# Substitutions in a minibinder against an Aha1-like domain

Our target is a Micrococcales protein containing an Activator of Hsp90 ATPase homologue 1/2-like C-terminal domain. The site spans strands rich in hydrophobic side chains, a neighbouring helix, and loops carrying acidic residues.

The target sequence: MTDLGYDIERTFDAPRDLVWKMWTDPQHFSYWWGGTAVDVPLESITFDVRPGGVWNAQMVGEGWSINWVGEFWEVDEPEKLVIAFTDDASNPARDTFTVVLTEHGDGTHMLLQQRGGNLTAEQYEQAREGTASFMDAMAERLAEVQTS

The starting minibinder, 71 residues long: MRMTREERERRRRIKRLIRKALRLAVKIMRERGESLMEFPYIISKVENMDPEDLEKFIEILEKILEELEKR

The two are predicted to dock like this:
Amino acid sequence: MTDLGYDIERTFDAPRDLVWKMWTDPQHFSYWWGGTAVDVPLESITFDVRPGGVWNAQMVGEGWSINWVGEFWEVDEPEKLVIAFTDDASNPARDTFTVVLTEHGDGTHMLLQQRGGNLTAEQYEQAREGTASFMDAMAERLAEVQTS
Amino acid sequence: MRMTREERERRRRIKRLIRKALRLAVKIMRERGESLMEFPYIISKVENMDPEDLEKFIEILEKILEELEKR
């Protein structure tokens, strides 16, 4: 059975170690996850970055919150990260983010895959479009950190 | 580069409209029992709308929510 999902490929003008921190350091993750329209409070983030460690974060707006809960399945720093996650802890269904980082000149090529088959193909394309827009915020954070 | 007073007011209006649109969208998705794994799409959508489109989108969301709450 083929897992449905999406891929995003993006090159960042930053070394792999810094791109890795965008996914594993709460101070950086809180900046870019959800783009610029929602808050991801630093205090809501629990990253125990090891296989089997907890991966939790909230998206927060006026009158609502989404609790993203999951765990790290693979942590091969700085090359590969696999996170299993859901928006609803009472639902057993999980998708995964797989992040693969390779050197690209002085920068980094990122392959991000979401898989799980819990959405339709059209819904995965929509999720891809939204998640790709968050990568613009990640690029902003990377530039900010490198010029500060 | 300094923002003018008019530019600051426009940004605040857009921000208020986005916050309202997201609140309504989350409420609708939850009342329908829908997964929020698609929510990144909604965030991207509203971030790319001008204020006139945001107001129309909000009006649509309000009508949807009104219909859901009649059940």

Every structure and every verdict on binding here comes from computation, and none has been checked by experiment.

At the outset, the binder's first helix lies against target Glu62 and Trp64, the following loop meets target Asp87, and the second helix reaches target Gln123 and Phe134. We compare each mutant with the parent sequence, the best design so far, and substitutions carry forward only when the mutant ranks better.

## R30L/P40L

We begin with binder Arg30, in the first helix, which hydrogen-bonds to the backbone of target Ser65, and Pro40, in the second, which rests on target Gly130 and Phe134. Both become leucine.

The mutant ranks far worse. Leu30 has no lasting contact, Leu40 reaches toward target Met59, Trp68 and Phe85, and binder Glu47 loses a hydrogen bond to target Thr36. Lost hydrogen bonds or excess bulk at position 40 could be responsible; we cannot separate the substitutions.

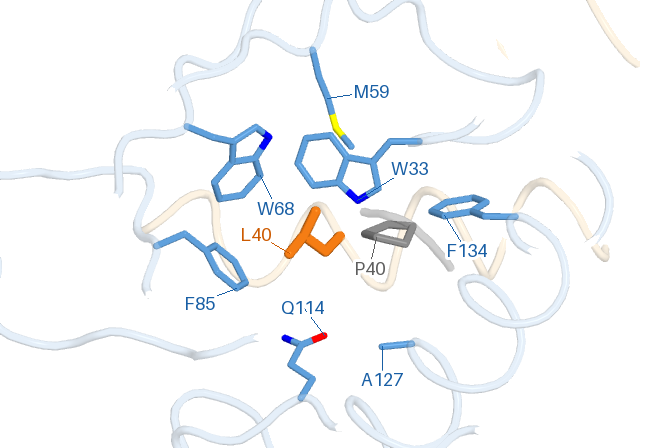
P40L near target Met59, Trp68, Phe85 and Phe134, with the old side chain gray, the new one orange and target residues blue. The close-ups each come from a single predicted structure, whose polar contacts are dashed; the text counts only contacts that most of the models share.

## S44F

Ser44, in the binder's second helix, only grazes target Glu129, Gly130 and Ser133. With phenylalanine here, predicted affinity is essentially unchanged. The ring settles against those same residues, and binder Phe39 picks up target Met59. Perhaps this rather polar patch offers an aromatic ring little reward.

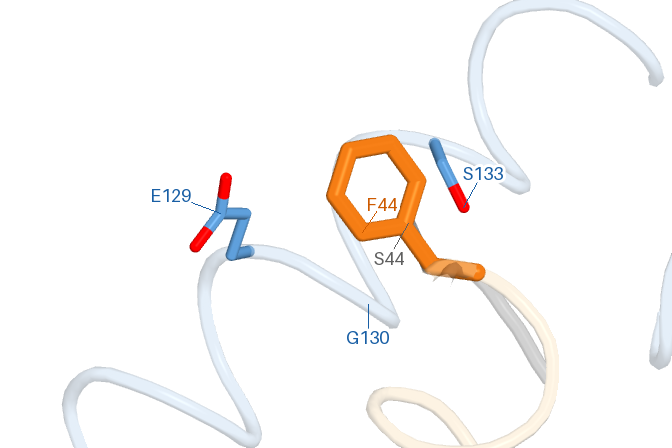
S44F beside target Glu129, Gly130 and Ser133.

## P40V

Now binder Pro40, against target Gly130 and Phe134, becomes valine. The ranking hardly moves. Valine keeps the Phe134 contact and lets go of Gly130, suggesting that another compact, nonpolar residue can stand in for proline.

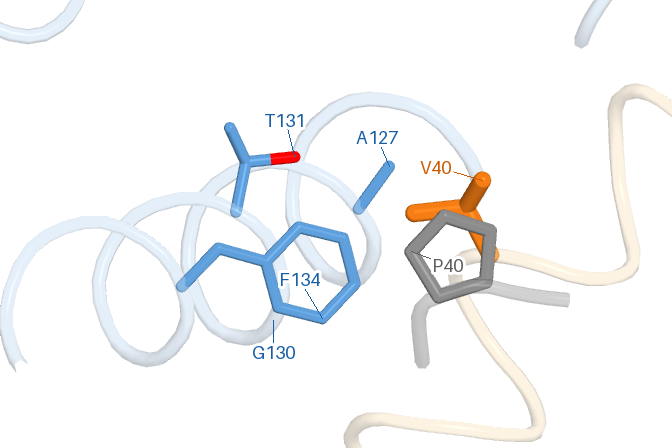
P40V with target Ala127, Gly130, Thr131 and Phe134.

## E38L

Glu38, opening the binder's second helix, leans on target Gln123 and hydrogen-bonds to it. Leucine takes its place.

This mutant ranks better and becomes the parent sequence. Leu38 stays against Gln123 without the hydrogen bond, and binder Phe39 gains contact with target Met59. The benefit may come from shedding a negative charge, which is costly to bury and unwelcome near an acidic surface.

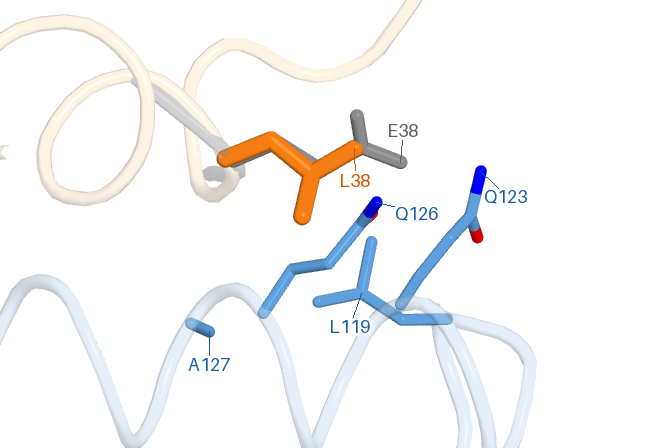
E38L among target Leu119, Gln123, Gln126 and Ala127.

## L22R

In the binder's first helix, Leu22 lies against target Trp64. Change it to arginine, and the design is far less likely to bind, by the model. Arg22 merely brushes target Ala37 and Trp64, while binder Arg23, Tyr41 and Ile43 lose their respective contacts with target Trp64, Glu129 and Met59. A charge in this hydrophobic spot probably unsettles the wider interface.

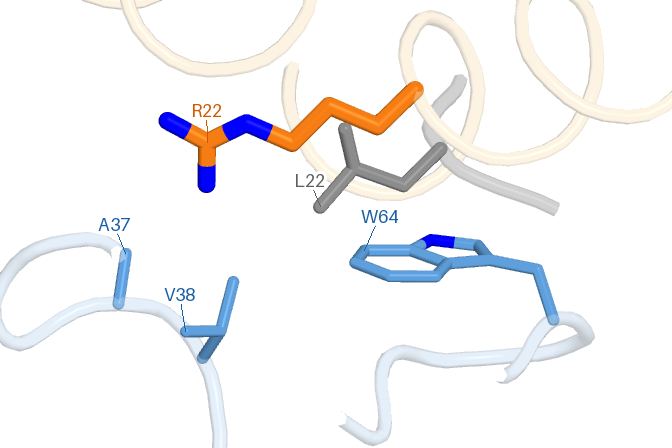
L22R near target Ala37, Val38 and Trp64.

## E47M

Binder Glu47, in the second helix, touches target Ala37 and hydrogen-bonds to the Thr36 side chain and the backbone of both residues. It becomes methionine.

The mutant ranks level with the parent sequence. Met47 retains only the packing against Ala37. Those hydrogen bonds may bring little net benefit, since water competes for the same partners.

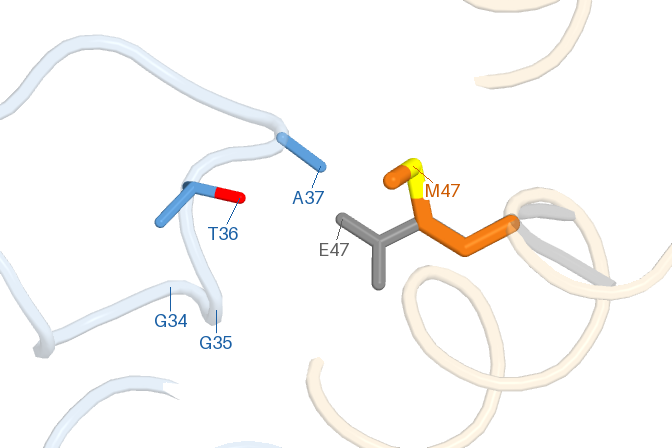
E47M beside the target loop from Gly34 to Ala37.

## I42V

Ile42, also in the binder's second helix, has no persistent contact with the target. Trimming it to valine leaves predicted affinity about where it was. Valine makes no stable contact either, so the missing methyl group presumably matters little.

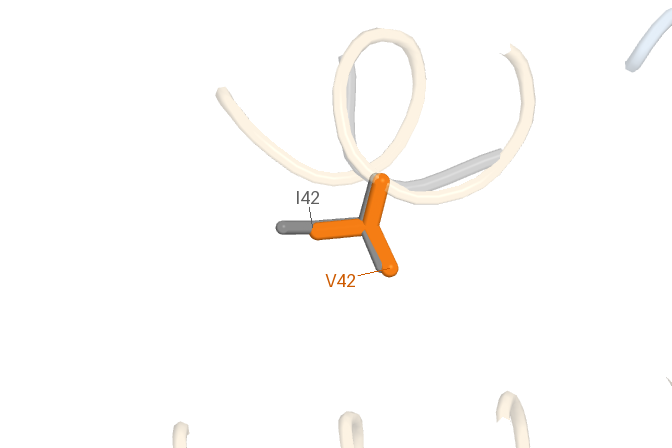
I42V, with no target residue close enough to draw.

## L38I/S44F

Here binder Leu38, against target Gln123, becomes isoleucine, and Ser44, skimming target Glu129, Gly130 and Ser133, becomes phenylalanine.

We see no real shift in rank. Ile38 touches target Leu119 as well as Gln123, and Phe44 covers the patch that serine skimmed. However, binder Tyr41 leaves target Glu129, and binder Glu47 loses its hydrogen bonds to target Thr36. Gains and losses may cancel.

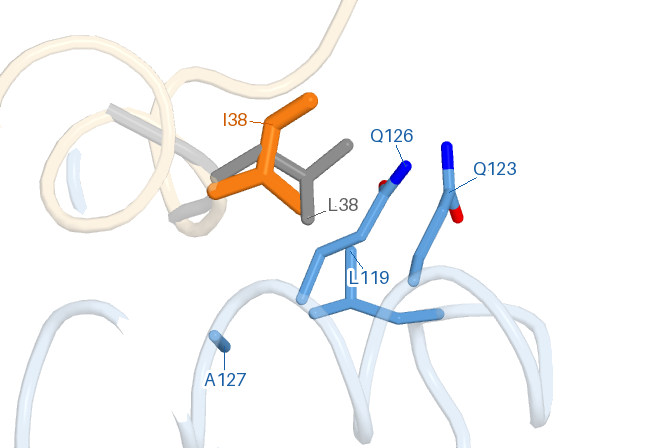
L38I with target Leu119, Gln123, Gln126 and Ala127.

## L22F/L36V

Phenylalanine replaces binder Leu22, which sits on target Trp64. Valine replaces the loop residue Leu36, which nestles against target Ile66 and Asp87 and hydrogen-bonds to Asp87 through its backbone.

Predicted affinity is lower. Phe22 touches target Ala37, Val38 and Trp64, and Val36 keeps leucine's partners, but binder Arg23 loses target Trp64 and binder Met37 loses target Leu119. The ring may crowd its neighbours, or the shorter, branched valine may fit the loop poorly; either substitution could be responsible.

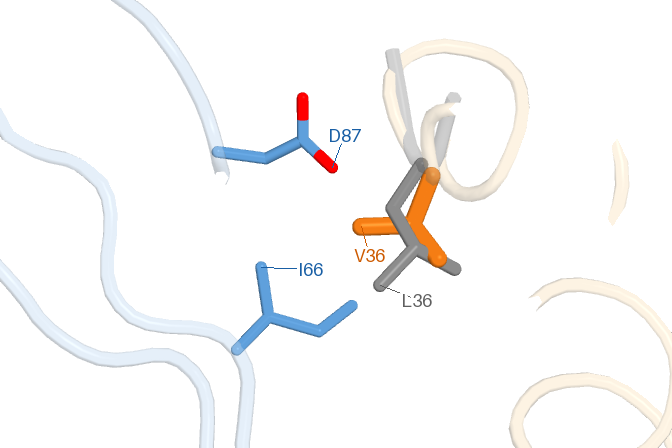
L36V beside target Ile66 and Asp87.

## F39M

Binder Phe39, in the second helix, contacts target Met59, Trp64 and Ile66. With methionine instead, the design is about as likely to bind, by the model. Met39 holds on to Trp64 and Ile66, while binder Ser44 gains a hydrogen bond to target Ser133 and binder Arg23 slips off Trp64. A flexible hydrophobic chain seems an adequate replacement for the ring.

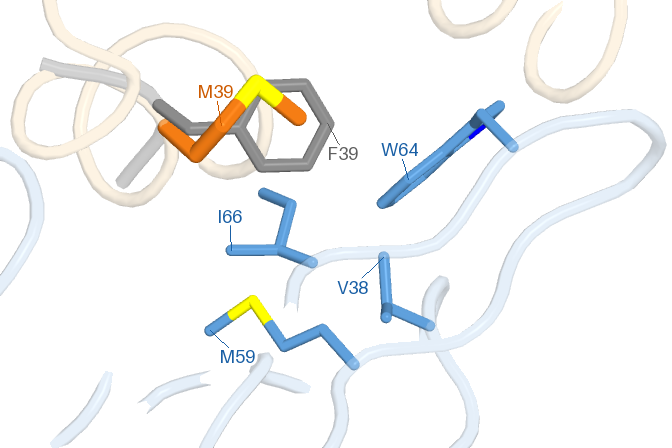
F39M among target Val38, Met59, Trp64 and Ile66.

## S35A/L36Q

Back in the binder's loop, Ser35 hydrogen-bonds to target Asp87, and Leu36 lies against target Ile66 and Asp87. They become alanine and glutamine.

The pair ranks worse. Ala35 cannot make the side-chain hydrogen bond and only grazes target Asp87 and Leu119. Gln36 preserves leucine's contacts, and binder Met37 adds a backbone hydrogen bond to Asp87. The cost may lie in placing a polar amide against Ile66, in losing the serine hydroxyl, or in both.

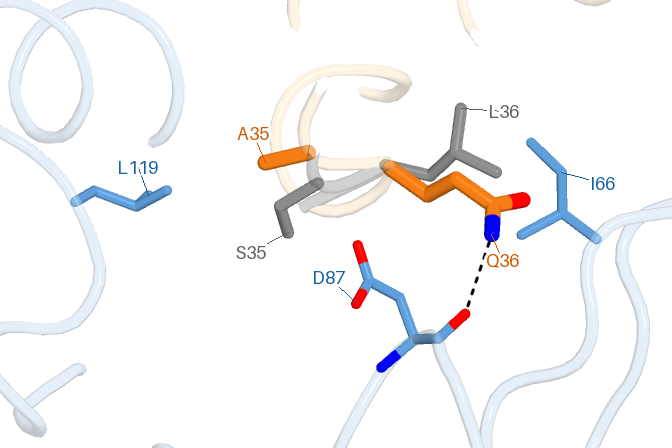
S35A/L36Q near target Ile66, Asp87 and Leu119.

## R23L

Arg23, in the binder's first helix, forms a salt bridge with target Glu62 and rests on Trp64. Swapping it for leucine makes little difference to predicted affinity. Leu23 contacts target Gly63 and Trp64, and binder Phe39 loses target Met59. The salt bridge appears dispensable, at least when nonpolar packing replaces it.

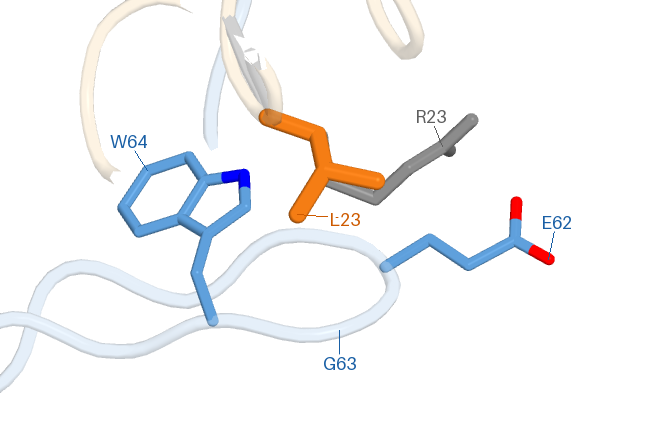
R23L beside target Glu62, Gly63 and Trp64.

## L38I

Binder Leu38, touching target Gln123, now becomes isoleucine on its own. The two sequences rank alike. Ile38 keeps Gln123, although binder Phe39 parts from target Met59, so the branching of this side chain seems unimportant.

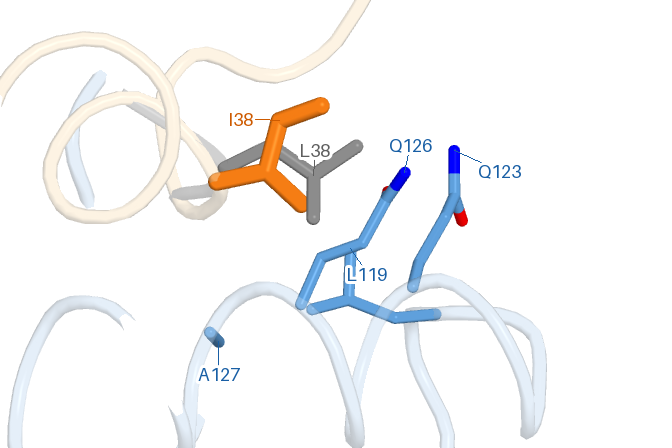
L38I near target Leu119, Gln123, Gln126 and Ala127.

## L36M/L38R

Binder Leu36, against target Ile66 and Asp87, becomes methionine, while Leu38, against target Gln123, becomes arginine.

Predicted affinity is higher, and this mutant is now the parent sequence. Met36 keeps the old contacts, including the backbone hydrogen bond, and extends to target Trp68. Arg38 stays on Gln123 and hydrogen-bonds to target Gln126. Methionine's longer reach and arginine's polar tip are both plausible contributors, and this mutant alone cannot distinguish them.

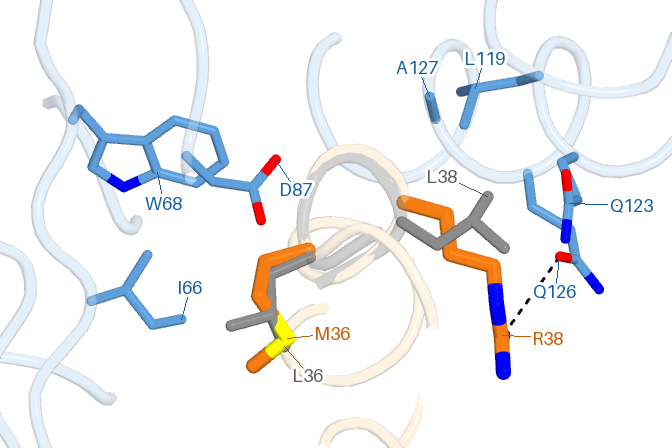
L36M/L38R with target Ile66, Trp68, Asp87, Gln123 and Gln126.

## R19K/S44F

In this parent sequence, Arg19 of the first helix scarcely reaches target Glu62, and Ser44 lightly brushes target Glu129, Gly130 and Ser133. They become lysine and phenylalanine.

By the model, binding is about as likely as before. Lys19 forms a salt bridge with Glu62, and Phe44 lies on Glu129 and Ser133. The added contacts do not explain the flat result.

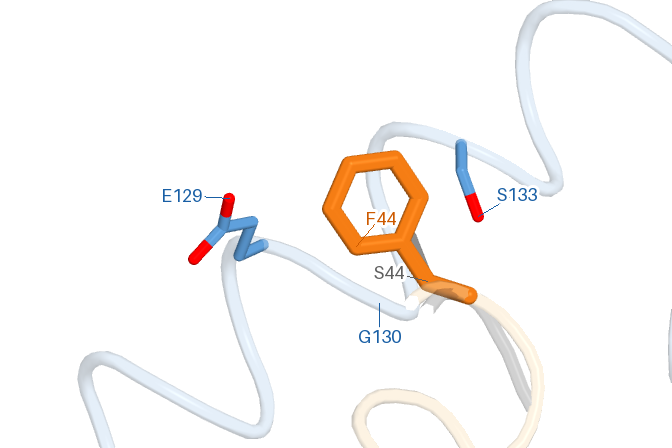
S44F alongside target Glu129, Gly130 and Ser133.

## R23L/P51V

Leucine again replaces binder Arg23, the partner of target Glu62 and Trp64. Valine replaces Pro51, a third-helix residue with no regular target contact.

The ranking holds steady. Leu23 trades the salt bridge for packing against target Gly63 and keeps Trp64, while Val51 stays off the interface. Position 23 again seems not to need a charge.

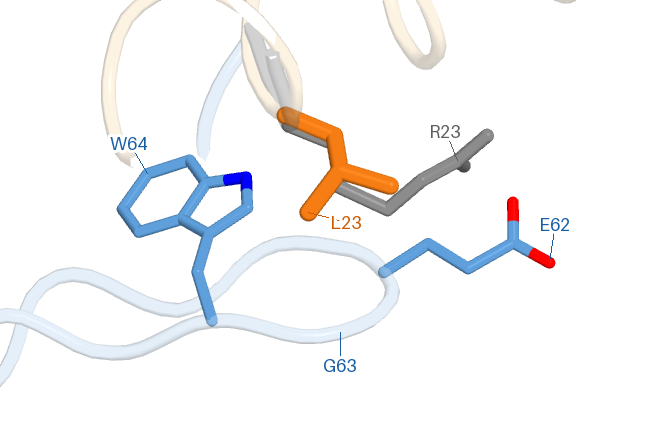
R23L with target Glu62, Gly63 and Trp64.

## R38L/K56Q

Binder Arg38, which touches target Gln123 and hydrogen-bonds to Gln126, returns to leucine. Lys56, in the third helix and without a stable target partner, becomes glutamine.

Predicted affinity is much the same. Leu38 keeps only Gln123, Gln56 remains unengaged, and binder Leu22 loses its packing on target Trp64. Unless Gln56 somehow compensates, this points to Met36 as the main source of the gain from L36M/L38R.

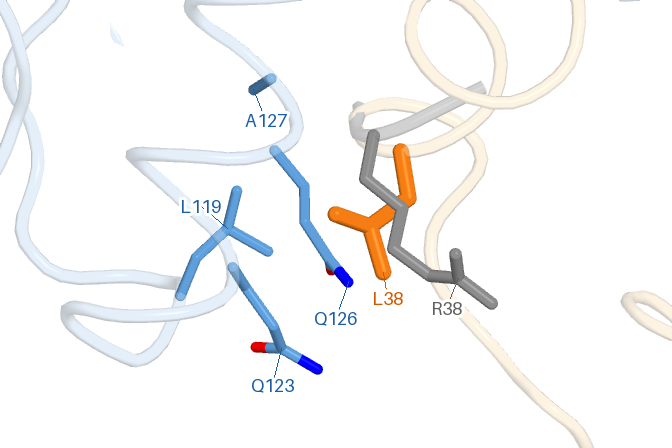
R38L among target Leu119, Gln123, Gln126 and Ala127.

## S35F

Binder Ser35, hydrogen-bonded to target Asp87, becomes phenylalanine. This mutant ranks on a par with the parent sequence. The ring finds target Asn91, Asn118 and Leu119, and binder Arg38 adds contact with target Ala127. New packing may make up for the lost hydrogen bond.

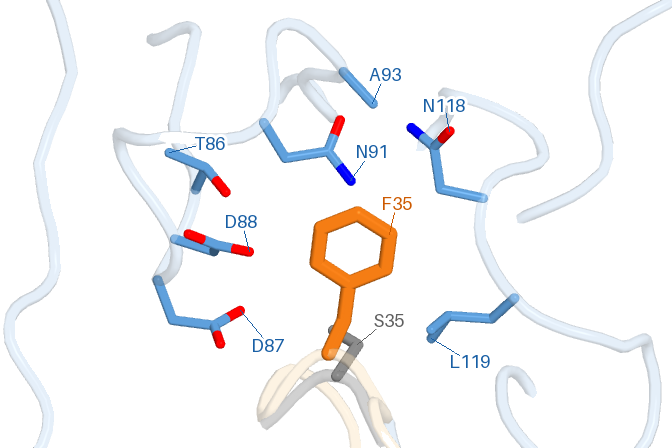
S35F near target Asp87, Asn91, Asn118 and Leu119.

## L36M/E38R, relative to the start

The best design overall is the L36M/L38R mutant, which differs from our starting point by L36M/E38R. It ranks far better than the start, and its interface is predicted with confidence.

Its sequence: MRMTREERERRRRIKRLIRKALRLAVKIMRERGESMMRFPYIISKVENMDPEDLEKFIEILEKILEELEKR

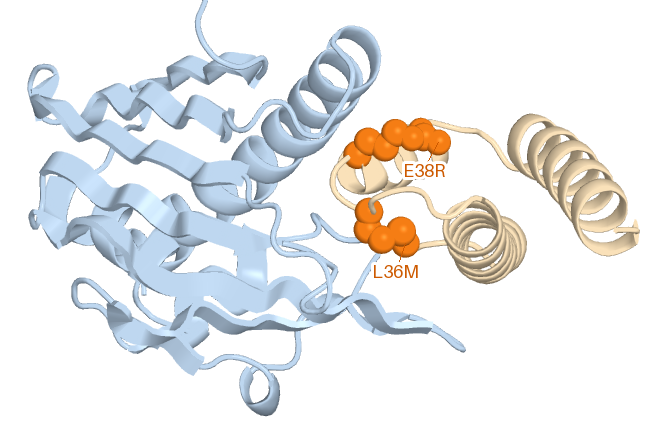
The final complex, with the target pale blue, the binder pale orange and the side chains changed by L36M/E38R as orange spheres.

## What this target wants from a binder

The predictions favor hydrophobic cover for target Trp64, Ile66 and Trp68, supplied by binder Leu22, Val26, Met36 and Phe39. Leucine is the preferred residue among those tried at 22, and a long, flexible, nonpolar chain appears best at 36, with its backbone bonded to target Asp87. Position 39 accepts phenylalanine or methionine. Against target Phe134, compact proline or valine suits position 40. Position 38 does well with leucine, isoleucine or arginine, which suggests that losing the acid is what counts.

Binder Met37, Tyr41 and Ile43 also line the interface, though, like Val26, they go untested. Binder positions 23, 35, 44 and 47 tolerate hydrophobic replacements without a predicted gain, so extra contact alone is a poor guide.

The predictions disfavor arginine at 22 and glutamate at 38. They also weigh heavily against R30L/P40L, and against L22F/L36V and S35A/L36Q, although in each of those pairs we cannot say which substitution carries the cost.